# Tuning a nanobody against Mini-ribonuclease 3

The surface this nanobody covers on Mini-ribonuclease 3 from Eubacteriales consists mainly of two helical stretches and the short loop between them, with hydrophobic side chains set among charged ones. All the structures and binding effects here are computed; none are measured.

Target sequence: MNCEELNLTLSCNEAKQLNPLVLAYIGDAAYEIFVRTYLLNKNINLNAHKLHVKGIKYVNAHAQSEYMKRLMDKISEEEIGIFKRGRNAKSPTVPKNANVTEYRMATGFETLLGYLHISGQKERLKEIFEFIIGEGEV

Starting nanobody: DVQLQESGGGLVQAGGSLRLSCAASGSFSSFDFAGWWRQAPGKEREFVARIDSGGEIKLADSVKGRFTISIDSAENTLALQMNRLKPEDTAVYYCFAFSDSKYWGQGTQVTVSS

Here is the predicted structure of the unmutated complex.
Amino acid sequence: MNCEELNLTLSCNEAKQLNPLVLAYIGDAAYEIFVRTYLLNKNINLNAHKLHVKGIKYVNAHAQSEYMKRLMDKISEEEIGIFKRGRNAKSPTVPKNANVTEYRMATGFETLLGYLHISGQKERLKEIFEFIIGEGEV
Amino acid sequence: DVQLQESGGGLVQAGGSLRLSCAASGSFSSFDFAGWWRQAPGKEREFVARIDSGGEIKLADSVKGRFTISIDSAENTLALQMNRLKPEDTAVYYCFAFSDSKYWGQGTQVTVSS
């Protein structure tokens, strides 16, 4: 395996064929990287523990659900379709004590981000992340 | 196909109040969430207030303490009570609901004069 295989980019049609939970798997990582980079930039002198604590407020299921609901006026019918596939996918595990509705909304959010990531839509991801930064902590 | 219709907009002086209503052809309790967005001239549409399934309410920071959102189950209407209005609250206010699709009303103009 070489470094070019780490830059996998699929067409939109190919990305849509992936299992929505696989897309959420990718989206979780892509979103985490954005959040961690943003928080480090804003808090250059904090240690990893304090950065982690701040990050939880952005990446937890409640926050992801809230950002997704606020994004609805800015996402296309295609993007809603991708989100719904993730929201409606059967998850083998839901965290104990989790709000099921929030968890499913968060999975749909990550599915959308994963779709945008794997299909190479970098400017669209930037727009969504800039929106989230503008909303702040929820 | 759900149809949403806003009413109650108008002109008001700063510090005043308005109550917006949104009537729906379907029950508001059947949506994943419903609420209000607004768009000021030259700006993007922004979130104002929302009621989620289960009754949880969310408000944008800019309106907390001034705006209240509620559902009247008997009338099947979604209401936005707007108090202590400021000129920056001037916008077209849109009723919004989501379940499997996005549903928007046509909007009602709110103008707050100084």
């Amino acid at each position: 395996m070489n470094c070019e295989e780490l830059n996998l980019t699929l067409s939109c049609n190919e990305a849509k064929q992936l299992n929505p939970l696989v897309l959420a798997y990718i989206g979780d990582a892509a979103y985490e990287i954005f959040v961690r980079t943003y928080l480090l930039n804003k808090n250059i002198n904090l240690n990893a523990h304090k950065l982690h604590v701040k990050g939880i407020k952005y990446v937890n299921a409640h926050a992801q659900s809230e950002y997704m609901k606020r994004l609805m006026d800015k996402i296309s019918e295609e993007e809603i379709g991708i989100f719904k596939r993730g929201r409606n996918a059967k998850s083998p595990t839901v965290p104990k004590n989790a709000n099921v509705t929030e968890y499913r909304m968060a999975t749909g959010f990550e599915t959308l981000l994963g779709y945008l990531h794997i299909s190479g839509q970098k400017e669209r991801l930037k727009e969504i992340f800039e929106f989230i930064i503008g909303e702040g902590e929820v | 196909d759900v149809q949403l219709q806003e009413s109650g907009g108008g002109l008001v002086q700063a510090g005043g109040s308005l109550r917006l209503s949104c009537a729906a052809s379907g029950s508001f309790s059947s949506f994943d969430f419903a609420g209000w967005w607004r768009q000021a001239p030259g700006k993007e549409r922004e979130f104002v207030a929302r009621i989620d399934s289960g009754g949880e309410i969310k408000l944008a920071d800019s309106v907390k303490g001034r705006f209240t959102i509620s559902i009247d189950s008997a009338e099947n209407t979604l209401a936005l009570q707007m108090n202590r209005l400021k000129p920056e609250d001037t916008a077209v206010y849109y009723c919004f609901a989501f379940s499997d699709s996005k549903y928007w009303g046509q909007g009602t103009q709110v103008t707050v004069s100084s």

Numbering is sequential along each chain and follows no antibody scheme. At the start, the binder's CDR3 lies across target M72, I80, F83 and K84, CDR1 reaches K69, M72 and R87, and CDR2 faces the helix carrying E66 and K69. The framework meets target R70, D73 and K74.

## 1. F96->H

For binding to the target, F96->H is predicted to be strongly detrimental. In CDR3, F96 rests against target M72, and with histidine there the binder cannot be placed reliably. Histidine is smaller and more polar, so it is probably a poor partner for a greasy methionine. The starting design remains the running best.

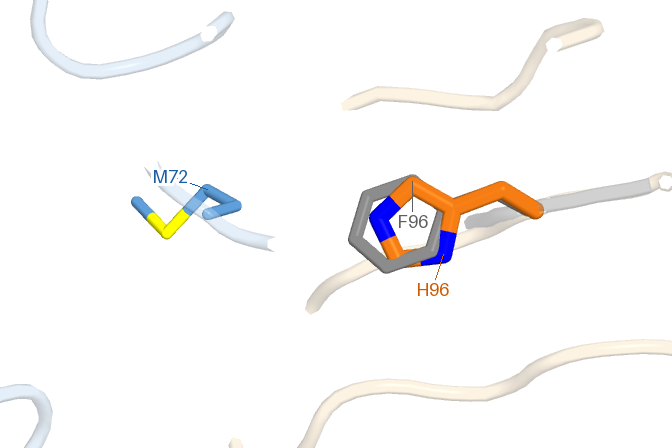
F96->H beside target M72, with the old side chain in gray, the new one in orange and the target in blue. In every panel, a dashed line is a polar contact in that particular model; a bond that most other predictions lack is treated as absent in the text.

## 2. F98->E

The F98->E variant is modelled as a far worse binder than the running best. F98, also in CDR3, covers the hydrophobic patch of target M72, I80 and F83. The glutamate version has no convincing binding mode, plausibly because burying a carboxylate there costs its hydration and returns little. F98 stays.

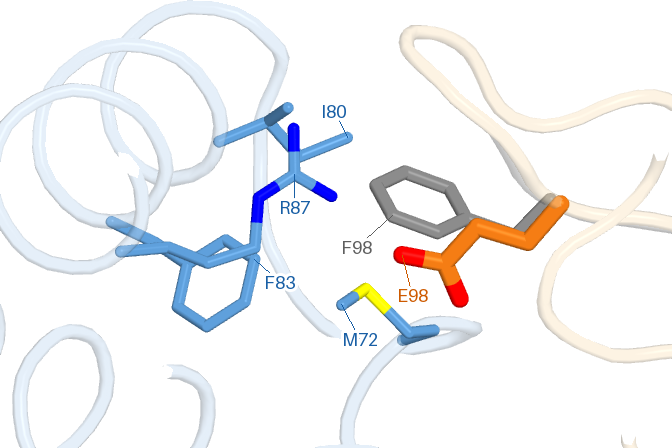
F98->E, overlaid on the earlier design's pose, with target M72, I80, F83 and R87.

## 3. E56->P

What E56->P produces is tighter predicted binding. E56 in CDR2 sits near target E102, putting negative charge next to negative charge. Proline makes no lasting contact with the target, so the likely benefit is relief from that repulsion, although a stiffer loop could also contribute. Binder K58 now lies near the similarly charged target R70, but the variant still becomes the running best.

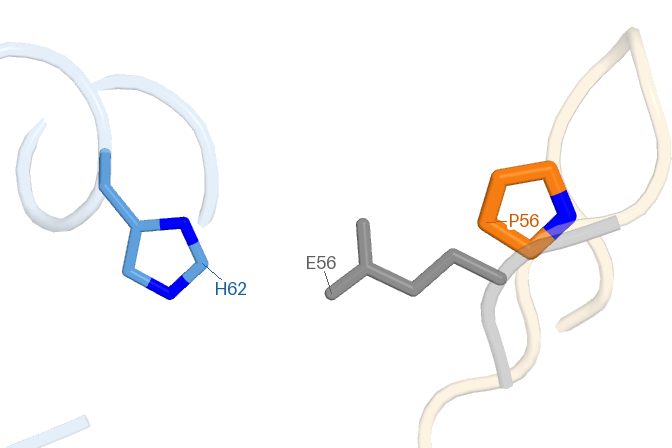
E56->P, shown with target H62.

## 4. K102->R

When you put K102->R into the binder, predicted affinity for the target rises. This CDR3 lysine already hydrogen-bonds to the backbone of target M72 and I75 and leans on M72 and I80. Arginine keeps all that, packs against I75 too, and forms a salt bridge with target E77. Its broad guanidinium group seems able to serve the backbone and the acid together.

Elsewhere, binder F98 gains contact with target K84 and R87, and binder R45 with target D73, while binder D52 stops packing against target K69. R102 is carried forward.

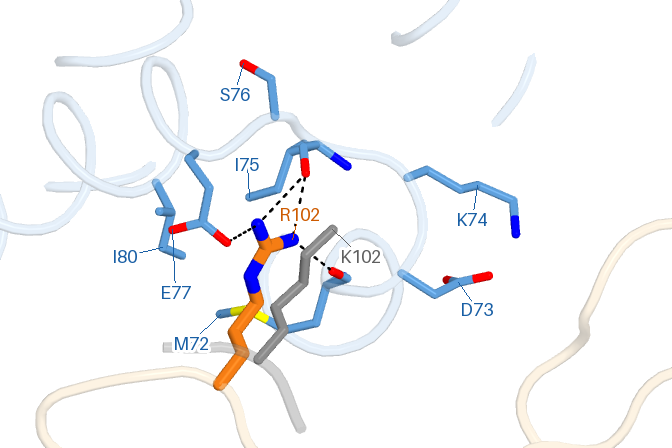
K102->R among target M72, D73, K74, I75, S76, E77 and I80.

## 5. F33->N/D52->H

Next is F33->N/D52->H. Predicted verdict: a large loss. F33 in CDR1 lies against target K69 and M72, while D52 in CDR2 pairs with K69 despite sitting near the acidic target E66. The variant gives up a nonpolar ring and a negative charge together, and no dependable complex emerges. Either substitution could be responsible, and neither is kept.

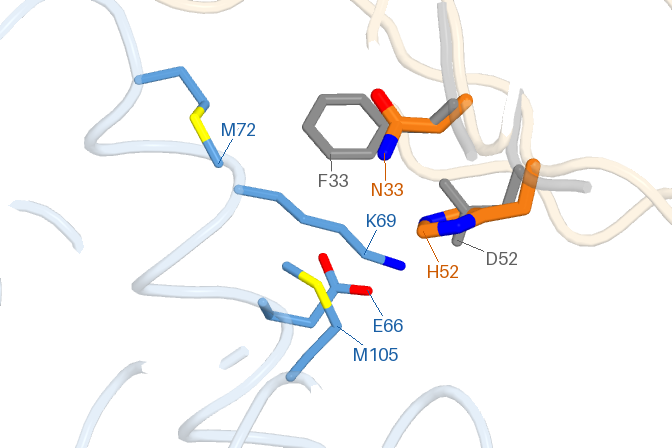
F33->N/D52->H, overlaid on the earlier design's pose, with target E66, K69, M72 and M105.

## 6. F33->L

Here's my read on F33->L: a large loss in predicted affinity. Leucine still touches target K69 but no longer reaches M72. Binder D52 regains its packing against target K69, yet binder R45, F47 and K58 lose theirs against target D73, R70 and E66, respectively. Hydrophobicity alone appears insufficient here, and the larger, flat ring may help seat the surrounding interface. F33 stays.

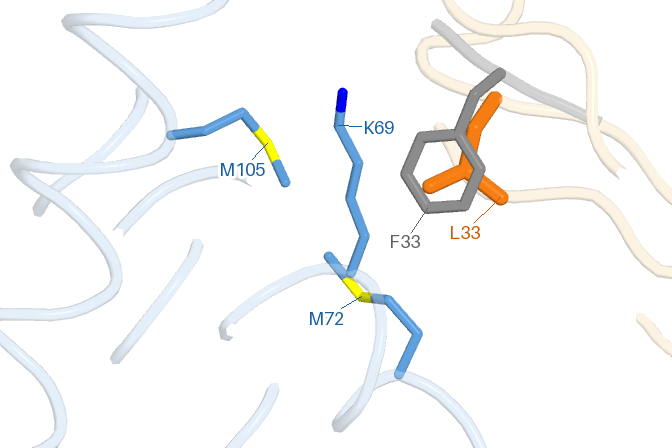
F33->L beside target K69, M72 and M105.

## 7. D32->Y

For binding to the target, D32->Y is computed to be detrimental. D32 in CDR1 forms a salt bridge with target R87. Tyrosine trades that for packing against target R87 and T101, and binder R102 picks up a hydrogen bond to the backbone of target S76. The added contact apparently does not repay the lost charge pairing, so the running best is unchanged.

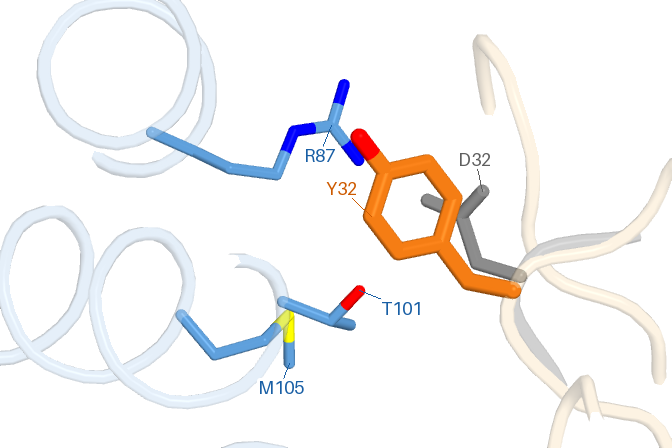
D32->Y with target R87, T101 and M105.

## 8. F33->L/S99->T

The F33->L/S99->T variant is predicted to bind far worse than the running best. F33 again gives up the ring that meets target K69 and M72, while S99 in CDR3 only grazes target R87 to begin with. The variant's placement is too uncertain to read new contacts from. Since F33->L alone is very costly, it could explain this result; threonine evidently fails to rescue it. Both are dropped.

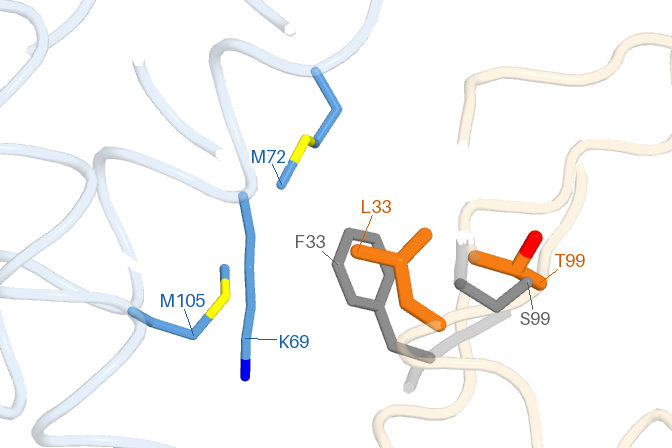
The F33->L/S99->T variant near target K69, M72 and M105.

## 9. R102->N

What R102->N produces is much weaker modelled binding. Asparagine keeps a hydrogen bond to the backbone of target M72 but loses the one to I75, the E77 salt bridge and the hydrophobic packing. Binder R45 and F98 also lose some contact, though binder D52 gains some. A short, neutral amide probably cannot span this site. R102 stays.

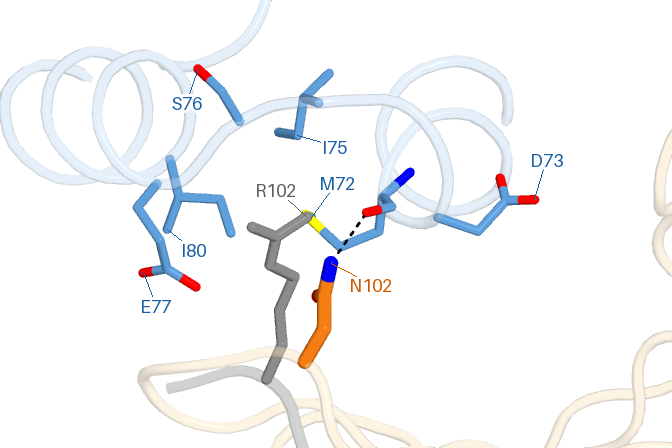
R102->N among target M72, D73, I75, S76, E77 and I80.

## 10. R102->V

When you put R102->V into the binder, computed affinity falls sharply. Valine retains nonpolar contact with target M72 and I80, but its side chain can neither hydrogen-bond nor pair with E77. Framework R45 also lets go of target D73 and K74. Taken with the asparagine result, this suggests the site needs polar bonding and packing together. Valine is not kept.

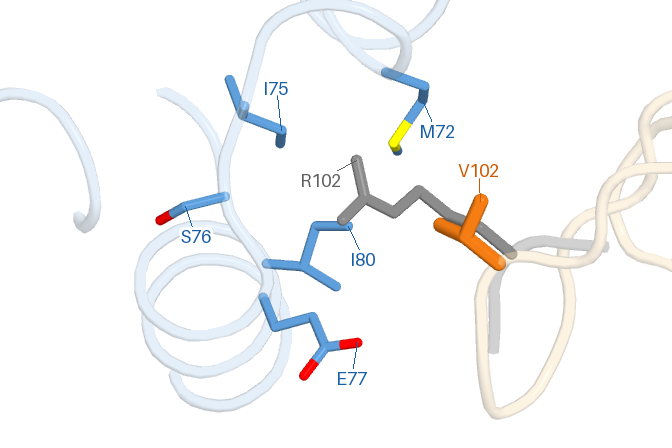
R102->V among target M72, I75, S76, E77 and I80.

## 11. D32->E/R50->F

Next is D32->E/R50->F. Predicted verdict: a gain. E32 preserves the salt bridge to target R87, and its longer side chain also rests against R87 and T101. In CDR2, F50 gives up arginine's salt bridge with target E66, but still lies against target K69 without bringing a positive charge to it. Binder S99 gains a backbone hydrogen bond to target R87.

Both substitutions make chemical sense, and this comparison cannot divide the credit. The pair enters the running best.

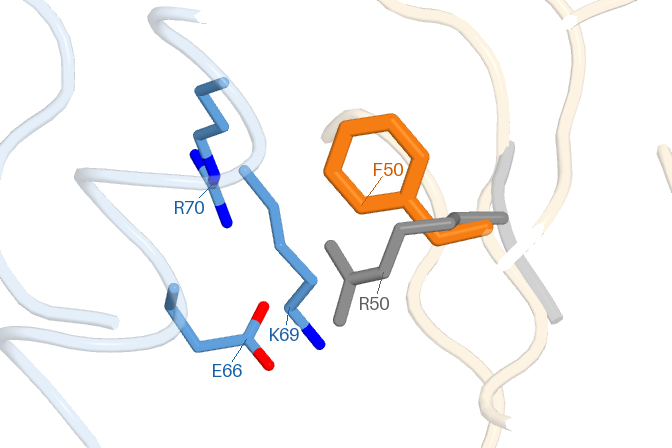
R50->F with target E66, K69 and R70.

## 12. R102->M

Here's my read on R102->M: a large expected drop in affinity. Methionine is long and flexible and does touch target M72 and I80, but the backbone hydrogen bonds and E77 pairing disappear. Binder F98 also loses contact with target I80 and K84. Length without a charged, hydrogen-bonding tip seems inadequate, so arginine remains.

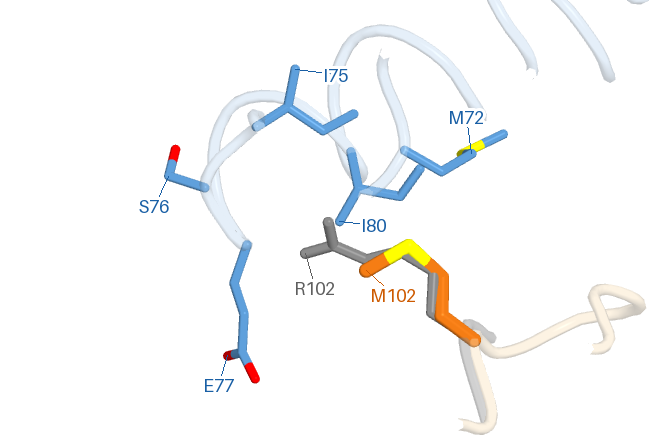
R102->M among target M72, I75, S76, E77 and I80.

## 13. R102->Q

For binding to the target, R102->Q is predicted to be highly detrimental. Glutamine can donate hydrogen bonds in principle, yet here it only rests against target I80, and binder F98 again loses target I80 and K84. Being shorter and uncharged, it probably cannot reproduce arginine's hold on the target backbone and E77. The running best stands.

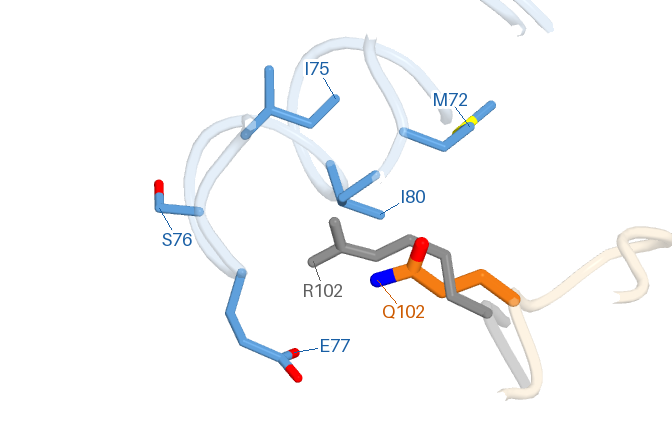
R102->Q among target M72, I75, S76, E77 and I80.

## 14. F96->V/S101->P

The F96->V/S101->P variant is computed to be a far worse binder than the running best. Within CDR3, F96 contacts target M72, whereas S101 merely brushes target K84. No trustworthy arrangement emerges for the variant. Valine may leave a gap beside the methionine, and proline may distort the loop, but their effects are not separated. Neither is carried forward.

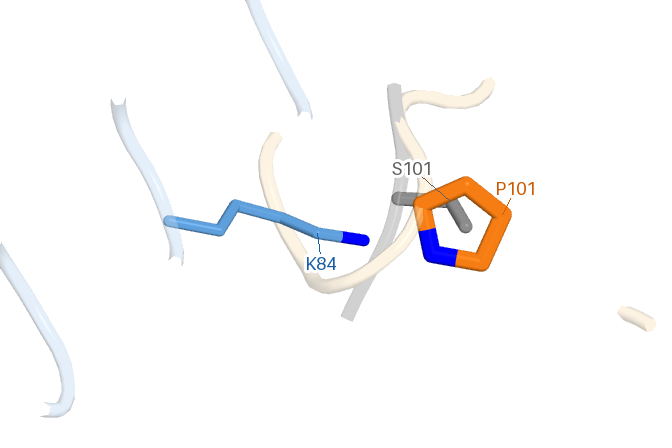
S101->P, overlaid on the earlier design's pose, beside target K84.

## 15. K58->G

What K58->G produces is tighter predicted binding. In the running best, this CDR2 lysine sits near the positive target R70. Glycine removes that charge and only skims target E66. Meanwhile binder W37 settles against target R70, binder L59 makes a backbone hydrogen bond to it, and binder D100 recovers its salt bridge with target R87 as the S99 hydrogen bond goes.

Removing repulsion and bulk plausibly lets the neighbours engage. G58 joins the running best.

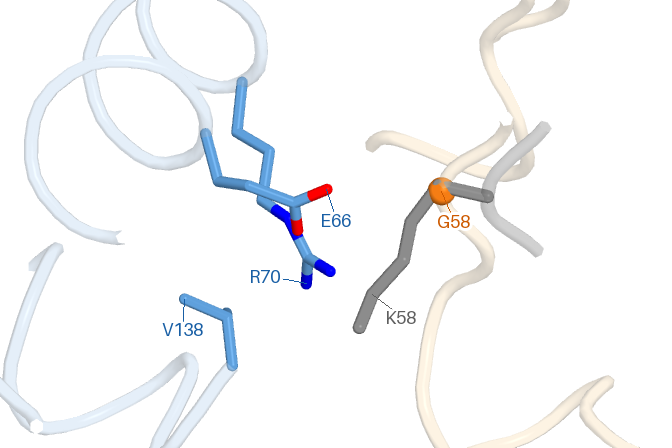
K58->G with target E66, R70 and V138.

## 16. F50->R

When you put F50->R into the binder, predicted affinity roughly holds. Phenylalanine lies against target E66 and K69; arginine restores the E66 salt bridge along with the repulsion from K69. These effects may about cancel. That hints that D32->E mattered in variant 11, but K58->G has since changed the surroundings, so it isn't proof. F50 stays.

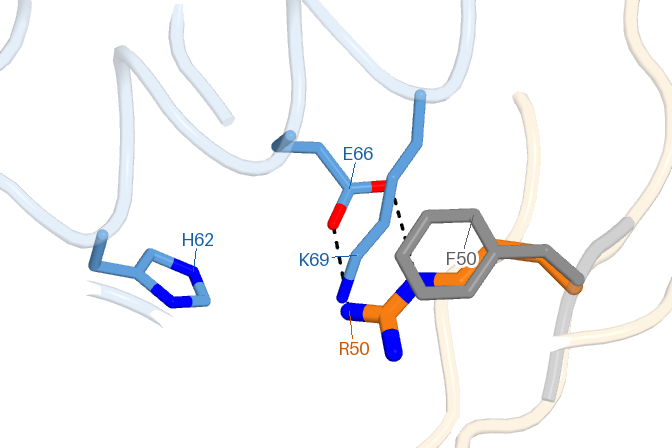
F50->R with target H62, E66 and K69.

## The resulting design

The overall best carries D32->E/R50->F/E56->P/K58->G/K102->R. It is predicted to bind far better than the start, with a confidently modelled interface.

Final sequence: DVQLQESGGGLVQAGGSLRLSCAASGSFSSFEFAGWWRQAPGKEREFVAFIDSGGPIGLADSVKGRFTISIDSAENTLALQMNRLKPEDTAVYYCFAFSDSRYWGQGTQVTVSS

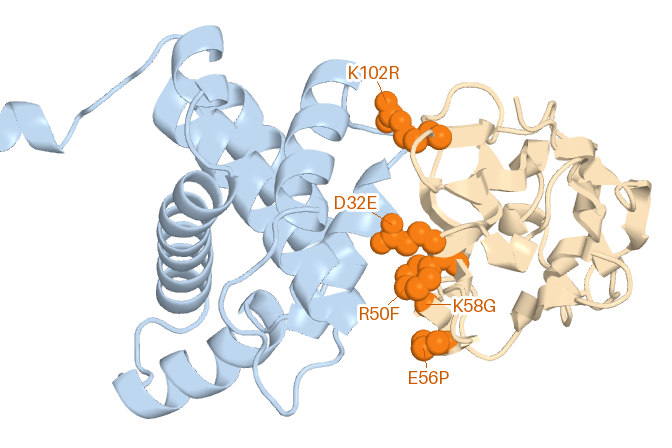
The whole final complex, with the target pale blue, the binder pale orange and side chains that differ from the start as orange spheres.

## What this target wants

The predictions favor phenylalanines at binder positions 33, 96 and 98, gathered around target M72, with F98 extending over target I80 and F83. Beside them they favor arginine at 102, which combines packing, hydrogen bonds to the target backbone and a salt bridge to target E77. Lysine does less well there, and every neutral replacement tried does far worse.

Around that core, they favor an acid at binder position 32 for target R87, and accept either phenylalanine or arginine at 50. Binder D52 and D100 and the framework contacts with target R70, D73 and K74 also feature in the final interface, though none is tested alone.

Avoid shrinking the central rings or making them polar, and avoid like charges with no compensating partner, such as binder E56 near target E102 or binder K58 near target R70. At those positions, the predictions prefer a proline and a glycine, respectively, that hardly touch the target.